Swapping side chains on a minibinder for an Ada metal-binding domain-containing protein

The target is an Ada metal-binding domain-containing protein from Lactobacillaceae, or possibly one domain of it.

Target sequence: MSQHRLTEKRWQAIQENNKEYDSQFVYGLKDSKIFCVPSCQYEVEQKEAIELFDNAQEARNNGYLPCKKCRPMGDVATDEDWAKEVKNIVKLNYQKDLNLESIAKMAHGAPYYLHHKFKETTGNTPLDELIKIRISKSKKLLKTSTLTIPEVAKQVGINNPAYFSTLFKKEVGQSPLKFRKEHPNNQLSELLKNISLDLKNY

The site is a mostly helical surface toward the C-terminal end, mixing hydrophobic and polar side chains. A 71-residue minibinder lays two helices across it.

Starting binder: NKEDKEYLKLIFEEIENVEQQYDKGKKYIRKEFKGSPKKYKAKVLRALLRIFLKRIERVKSANKDYLKKAQ

Here is the predicted structure of the unmutated complex.
Amino acid sequence: MSQHRLTEKRWQAIQENNKEYDSQFVYGLKDSKIFCVPSCQYEVEQKEAIELFDNAQEARNNGYLPCKKCRPMGDVATDEDWAKEVKNIVKLNYQKDLNLESIAKMAHGAPYYLHHKFKETTGNTPLDELIKIRISKSKKLLKTSTLTIPEVAKQVGINNPAYFSTLFKKEVGQSPLKFRKEHPNNQLSELLKNISLDLKNY
Amino acid sequence: NKEDKEYLKLIFEEIENVEQQYDKGKKYIRKEFKGSPKKYKAKVLRALLRIFLKRIERVKSANKDYLKKAQ
Repeated sequence: MSQHRLTEKRWQAIQENNKEYDSQFVYGLKDSKIFCVPSCQYEVEQKEAIELFDNAQEARNNGYLPCKKCRPMGDVATDEDWAKEVKNIVKLNYQKDLNLESIAKMAHGAPYYLHHKFKETTGNTPLDELIKIRISKSKKLLKTSTLTIPEVAKQVGINNPAYFSTLFKKEVGQSPLKFRKEHPNNQLSELLKNISLDLKNY
Repeated sequence: NKEDKEYLKLIFEEIENVEQQYDKGKKYIRKEFKGSPKKYKAKVLRALLRIFLKRIERVKSANKDYLKKAQ
């Protein structure tokens, strides 16, 4: 495996924004899929939040996009790159308490600019995208699980089940329960599996 | 409020749906195991009951605060 480990020296270079290391390695932020040079001005709090790469091409091969602030590949970010970054952040973090400010921080960008650029490019706001992803994930859970309505809501990052039910009805046109009832219930094979498991315990 | 009142109705509908799925499960088991030994069929039906009683309890537990307000 050619992947370098995060050494204390390299960690310190990141913490100190040490430009002398910019030619030696890059680091990827796991929660945004953005990679940066060590001198990037954003603060990294935890070692577990990053992954190190020997160079920008390796980071890109691992699905990371170049940071728009430090430009580790020297390229200019396209509107599609900005939109993809926001979509990645939302997709990776939809279970968390997200707002425009936190999304922008993860994207290493300004909230107002990201909001307008994303809307211009995709037709939706970043928060609209979050709602769409949460509802999409909810529909899958309702079709494939026996989770209660509150459990579905919590699993998609919505802690208030009454609000979740209102939002779901607004976005889907019917309540979460009605949606569940109108799609195939748990498969007969899943029911038989659960019976088999229960019989092993009794 | 109106949102909470709507949700309270949904809780009772969720419980009713679990009960309806239990009835469907009983009907399926009785048909599928028609030729099986009586003791084995009874064992399977008891397992089905335990599964659905747990599901009802989960719905009630997850909504305890709302159900308390309905009393």

Binder helix 1 runs past target A162, I149, L177 and L192. Helix 2 returns past target L199, I195 and L191 toward T148 and P150. All structures and outcomes here are computed, not measured.

Every swap is in the binder, and residues numbered above 71 belong to the target. Each mutant is built on and compared with the incumbent, the best design so far.

1. Y28F removes the hydroxyl from a helix 1 tyrosine resting against target L188 and L192. Is that a gain or a loss for binding? Result: Seemingly a wash in the prediction, so the starting design stays. Phenylalanine touches the same leucines, which suggests the hydroxyl adds little.

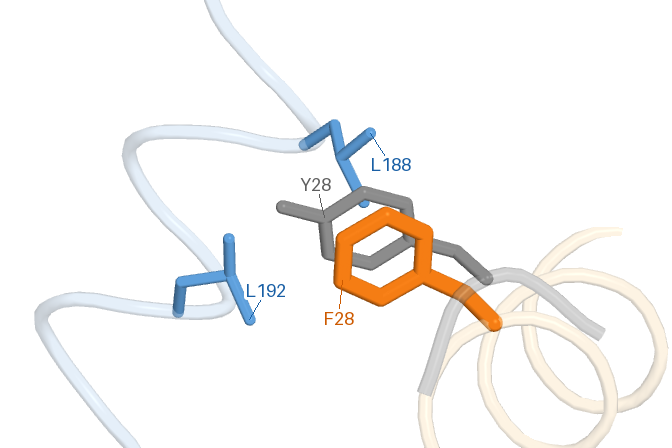
Y28F beside target L188 and L192, with the old side chain gray, the new one orange and target residues blue. In every panel, a dashed line is a polar contact in that particular model; the text follows the consensus of the predictions, so the two can differ.

2. E14R reverses the charge of a helix 1 glutamate that touches target T148, I149 and L177 and hydrogen-bonds to the I149 backbone. Should we expect it to keep, gain or lose binding? Result: A large loss is predicted, and the swap is dropped. No reliable bound arrangement emerges. Glutamate can accept a hydrogen bond from a backbone NH, a job arginine's longer, positive side chain probably cannot take over.

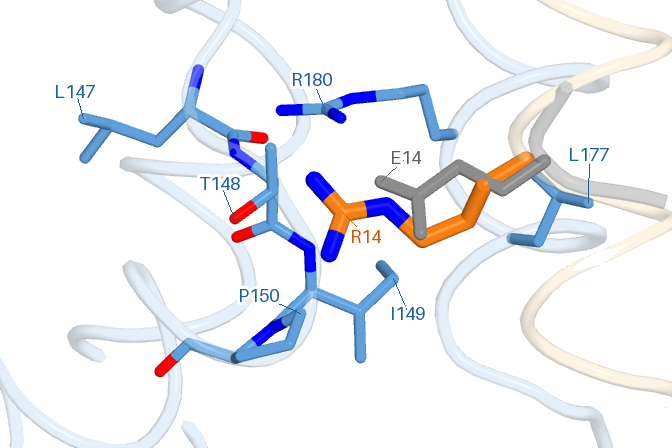
E14R laid onto the earlier design's pose, near target T148, I149, L177 and R180.

3. Y7F takes the hydroxyl off a helix 1 tyrosine lying against target P161 and A162. What is the effect on binding? Result: Strongly unfavourable in the model, so tyrosine stays. The ring keeps both partners, but binder E3 loses its contacts with target A162 and T166, hydrogen bond included. This end of the helix may shift, though the contacts do not explain so large a penalty.

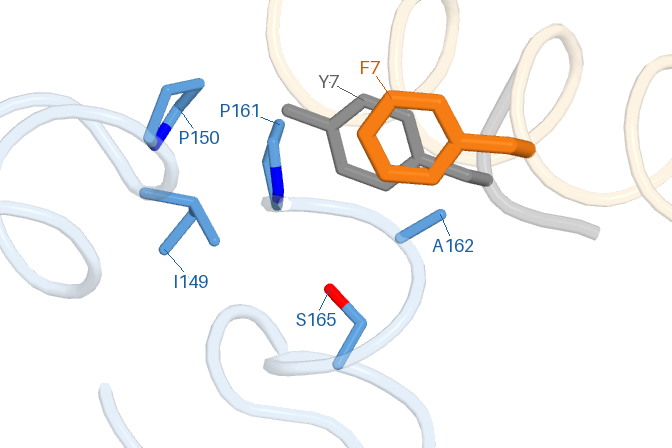
Y7F among target I149, P150, P161, A162 and S165.

4. E14K puts lysine in place of the glutamate bonded to the target's I149 backbone. How does it fare against the incumbent? Result: It is predicted to fare far worse and is discarded. As with arginine, the binder cannot be placed with confidence. A slimmer positive side chain does not help, suggesting that this spot needs glutamate's charge or its hydrogen bond.

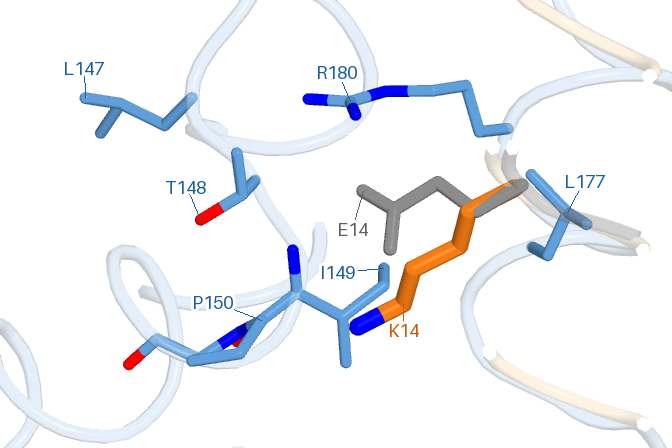
E14K laid onto the earlier design's pose, near target T148, I149, L177 and R180.

5. E13V replaces a helix 1 glutamate that only grazes target L177. Is binding preserved? Result: No, predicted binding is reduced, and E13 stays. Valine settles against L177, and binder L10, N63 and Y66 pick up contacts. However, binder E14 loses its packing against target T148 and I149, and binder N17 leaves L177. The new contacts may come at the expense of a better fit around E14.

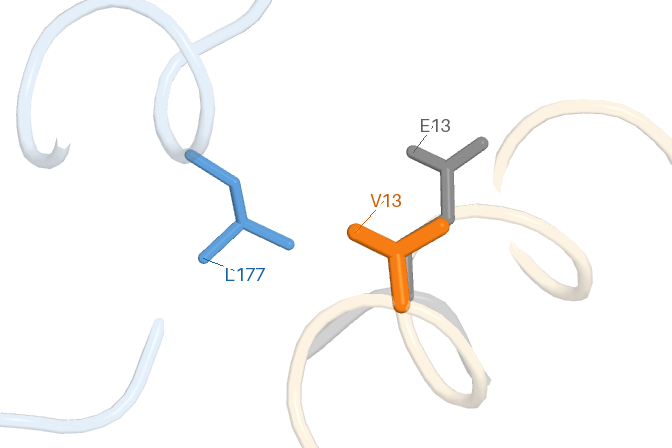
E13V next to target L177.

6. V44A shrinks a helix 2 valine that sits against target I195. True or false: the mutant no longer binds as well as the incumbent? Result: False; it is predicted to bind better and becomes the incumbent. Alanine only brushes I195 and L199. Elsewhere, binder Q21 reaches target L188, binder F33 meets S196, and binder E32 forms a salt bridge with K200, while binder I51 leaves I195. A smaller side chain plausibly lets the helices settle more comfortably on the target.

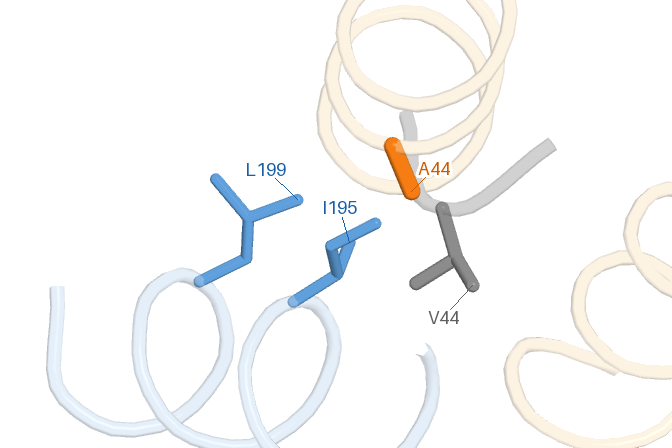
V44A facing target I195 and L199.

7. N17F+Y28E changes two helix 1 residues, an asparagine touching target L177 and K181 and a tyrosine now touching just L192. Is the pair a gain or a loss? Result: A predicted gain, and both swaps join the incumbent. F17 contacts L177, R180 and K181, while E28 stays on L192. Binder A47 and F52 gain contacts with target I195 and L191 respectively, and binder Q21 loses L188. The new ring may suit the leucine and the hydrocarbon stems of the basic residues, but neither swap can be credited alone.

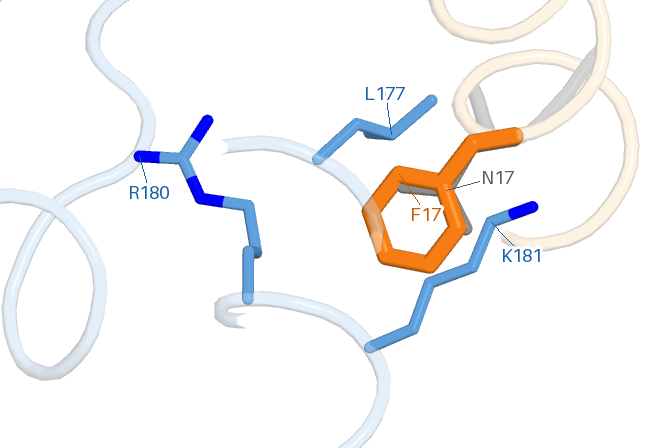
N17F alongside target L177, R180 and K181.

8. L10F enlarges a helix 1 leucine that leans on target L177. Is it likely to keep, gain or lose binding? Result: It is expected to lose binding, so leucine stays. The ring meets target S165 and S175 instead of L177, and binder E3 loses hold of A162 and T166. A broad, flat side chain probably fits this space less well than a branched one.

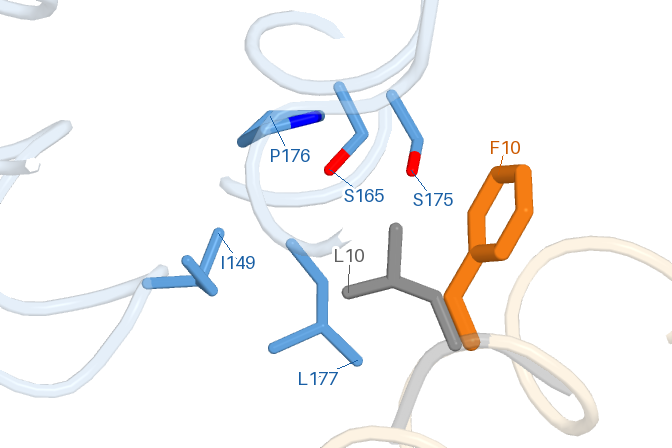
L10F among target I149, S165, S175, P176 and L177.

9. F33L replaces a helix 1 phenylalanine in contact with target S196 and L199. How would you characterise the effect? Result: Neutral; computed binding is about the same, and the incumbent stands. Leucine finds no lasting partner on the target, so the ring's contacts appear dispensable.

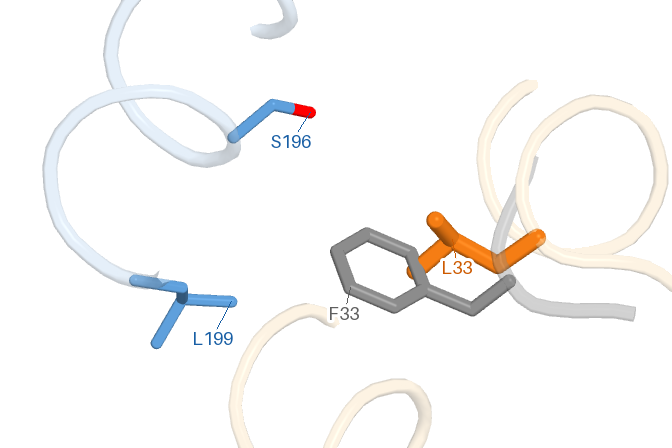
F33L near target S196 and L199.

10. E14W+Y66F replaces both the glutamate bonded to target I149 and a helix 2 tyrosine resting on target A162. How does this mutant compare with the incumbent? Result: It fares far worse in the prediction, and neither swap is kept. The model gives no trustworthy placement for the binder. E14W is the likelier culprit, given the other swaps that remove this carboxylate, but the effect of Y66F cannot be separated.

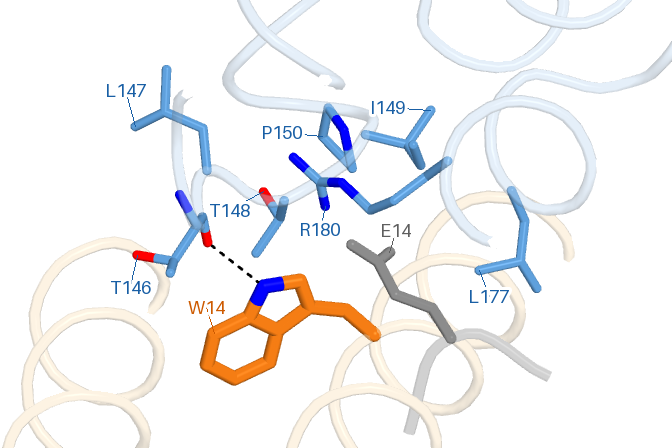
E14W with target residues including T148, I149, L177 and R180.

11. A62P puts proline in helix 2, where alanine touches target P150. Does binding survive intact? Result: No, predicted binding falls sharply, and the swap is dropped. Proline makes no stable target contact, and binder E3 loses A162 and T166, although binder Y40 gains target Y202. Lacking a backbone NH, proline probably distorts the helix and changes how the binder sits.

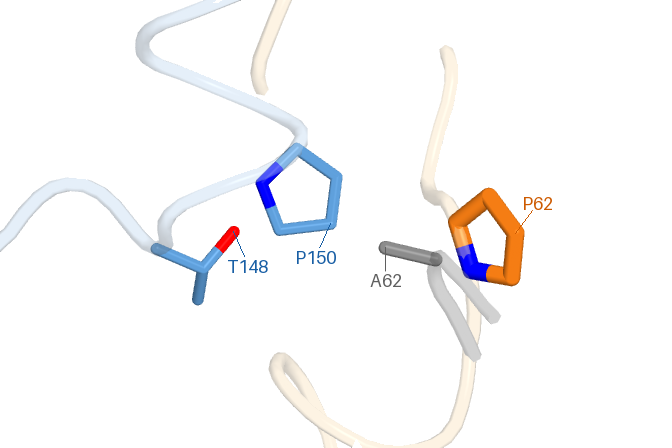
A62P beside target T148 and P150.

12. E6D shortens a helix 1 glutamate that only skims target K169. True or false: binding falls below the incumbent's? Result: False; it is predicted to bind about as well, and the incumbent stays. Aspartate keeps the charge but has no consistent target contact, so the brush with K169 seems to matter little.

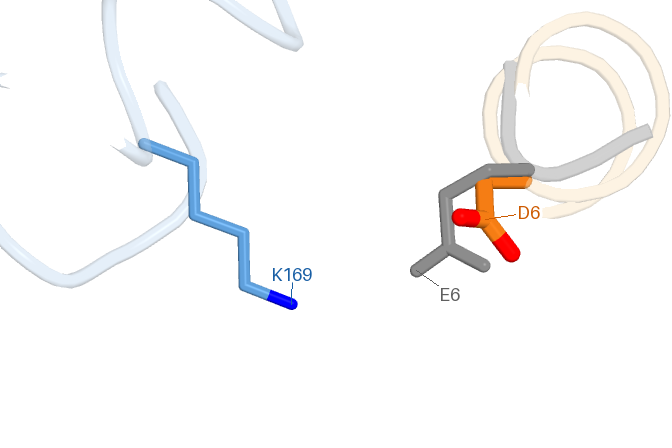
E6D near target K169.

13. Y40L replaces a helix 2 tyrosine in marginal contact with target L199. Does it help or hurt? Result: Seemingly neither in the model, and it is not carried forward. Leucine rests properly against L199, while binder R58 loses a hydrogen bond to the target's T146 backbone. The changes may offset each other, or both may be minor.

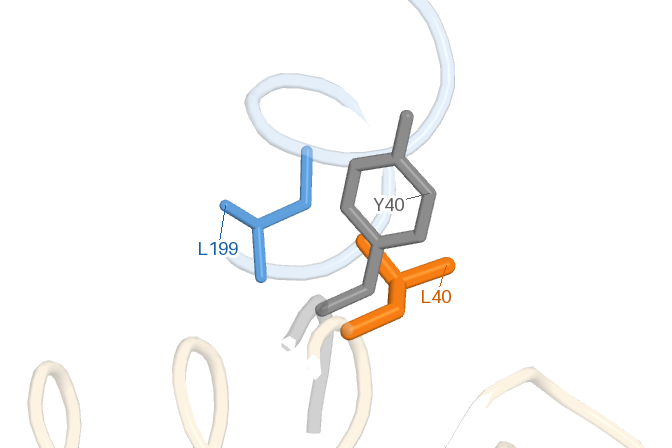
Y40L next to target L199.

14. A62Q puts a longer, polar side chain in place of the alanine against target P150. Will it keep, gain or lose binding? Result: It is predicted to gain binding and becomes the incumbent. Glutamine keeps the P150 contact and also touches and hydrogen-bonds to target T148 and E151. Its amide can both donate and accept hydrogen bonds, and unlike proline it suits a helix, which together likely explain the gain.

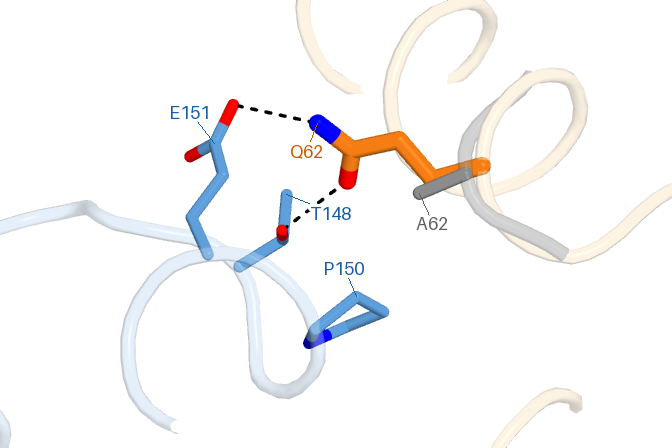
A62Q with target T148, P150 and E151.

15. K43R+K69E changes two helix 2 lysines, the first lying against target L199 and the second without a regular target partner. What does the pair do to binding? Result: Modelled binding is essentially unaltered, and neither swap is kept. R43 still touches L199, presumably because arginine offers a similar hydrocarbon stem, and E69 stays off the interface.

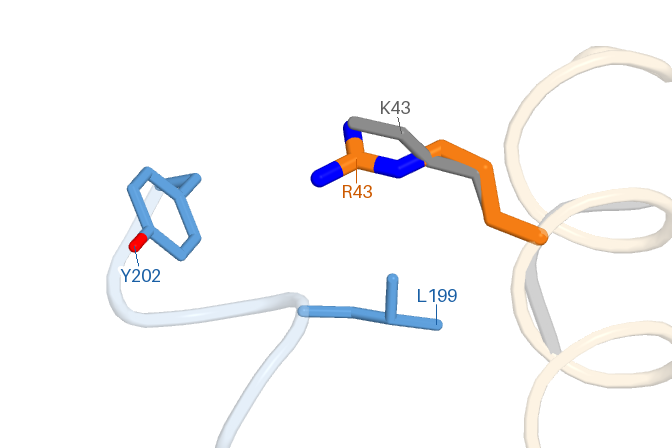
K43R near target L199 and Y202.

16. K39R exchanges a helix 2 lysine that has no persistent contact with the target. How does it measure up to the incumbent? Result: It fares about equally in the prediction, so K39 stays. Arginine finds no partner either. Binder Y66 loses a hydrogen bond to target N160, apparently at little cost.

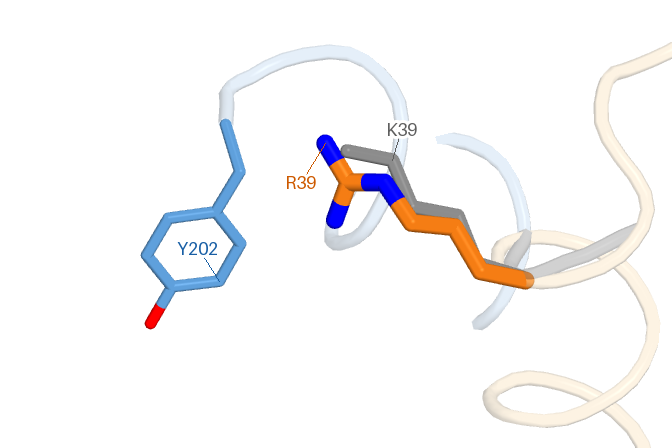
K39R shown with target Y202.

17. E3R reverses the charge of a helix 1 glutamate that touches target A162 and T166 and hydrogen-bonds to the latter. Is binding preserved? Result: Yes, predicted binding is essentially preserved, and the incumbent stands. Arginine lies against A162 and Y163, giving up T166. The new contact may compensate, or the E3 contacts lost in earlier mutants may be a symptom of their trouble more than its cause.

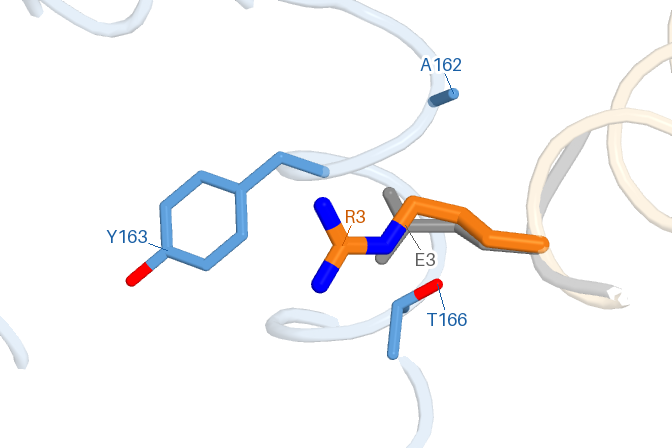
E3R among target A162, Y163 and T166.

18. L10H puts histidine in place of the leucine against target L177. True or false: the mutant binds less well than the incumbent? Result: True, according to the prediction, and leucine stays. Histidine makes only glancing contact with target S165 and S175. Both rings tried here give up L177, suggesting that leucine's shape matters along with its hydrophobicity.

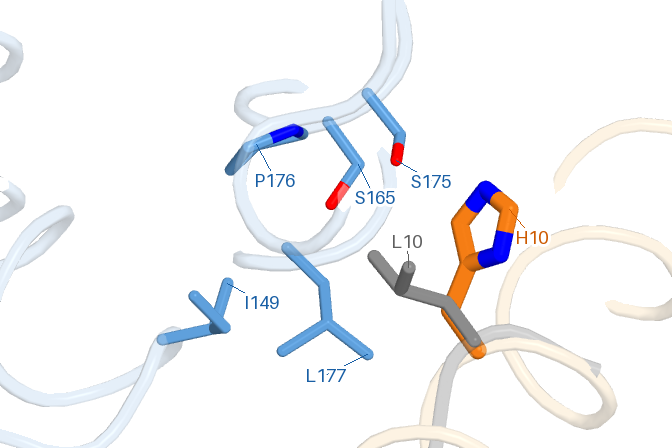
L10H among target I149, S165, S175, P176 and L177.

The best design overall carries N17F+Y28E+V44A+A62Q. It is predicted to bind far better than the starting design, with a confidently modelled interface.

Final binder: NKEDKEYLKLIFEEIEFVEQQYDKGKKEIRKEFKGSPKKYKAKALRALLRIFLKRIERVKSQNKDYLKKAQ

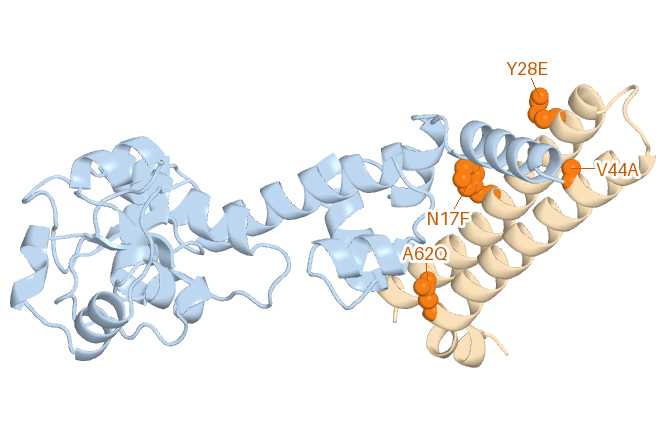
The whole final complex, with the target pale blue, the binder pale orange and side chains that differ from the start as orange spheres.

So what does this target want from a binder? On helix 1, the predictions favour glutamate at position 14, bonded to the target's I149 backbone, with leucine at 10 against target L177 and tyrosine, hydroxyl included, at 7 beside P161 and A162. They also favour phenylalanine at 17, covering target L177, R180 and K181, though it is tested only together with glutamate at 28.

On helix 2, they favour a small side chain at 44, opposite target I195 and L199, and a helix-friendly hydrogen-bonding one, glutamine, at 62 to reach T148 and E151. Binder A47, L48, I51 and F52 cover the hydrophobic patch of target L188, L191 and I195, and binder R58 pairs with E151, although no swap tests these directly.

The swaps tried at binder positions 3, 6, 33, 39, 40, 43 and 69 make little predicted difference. The predictions argue against positive or bulky residues at 14, rings at 10, phenylalanine at 7, valine at 13 and proline at 62.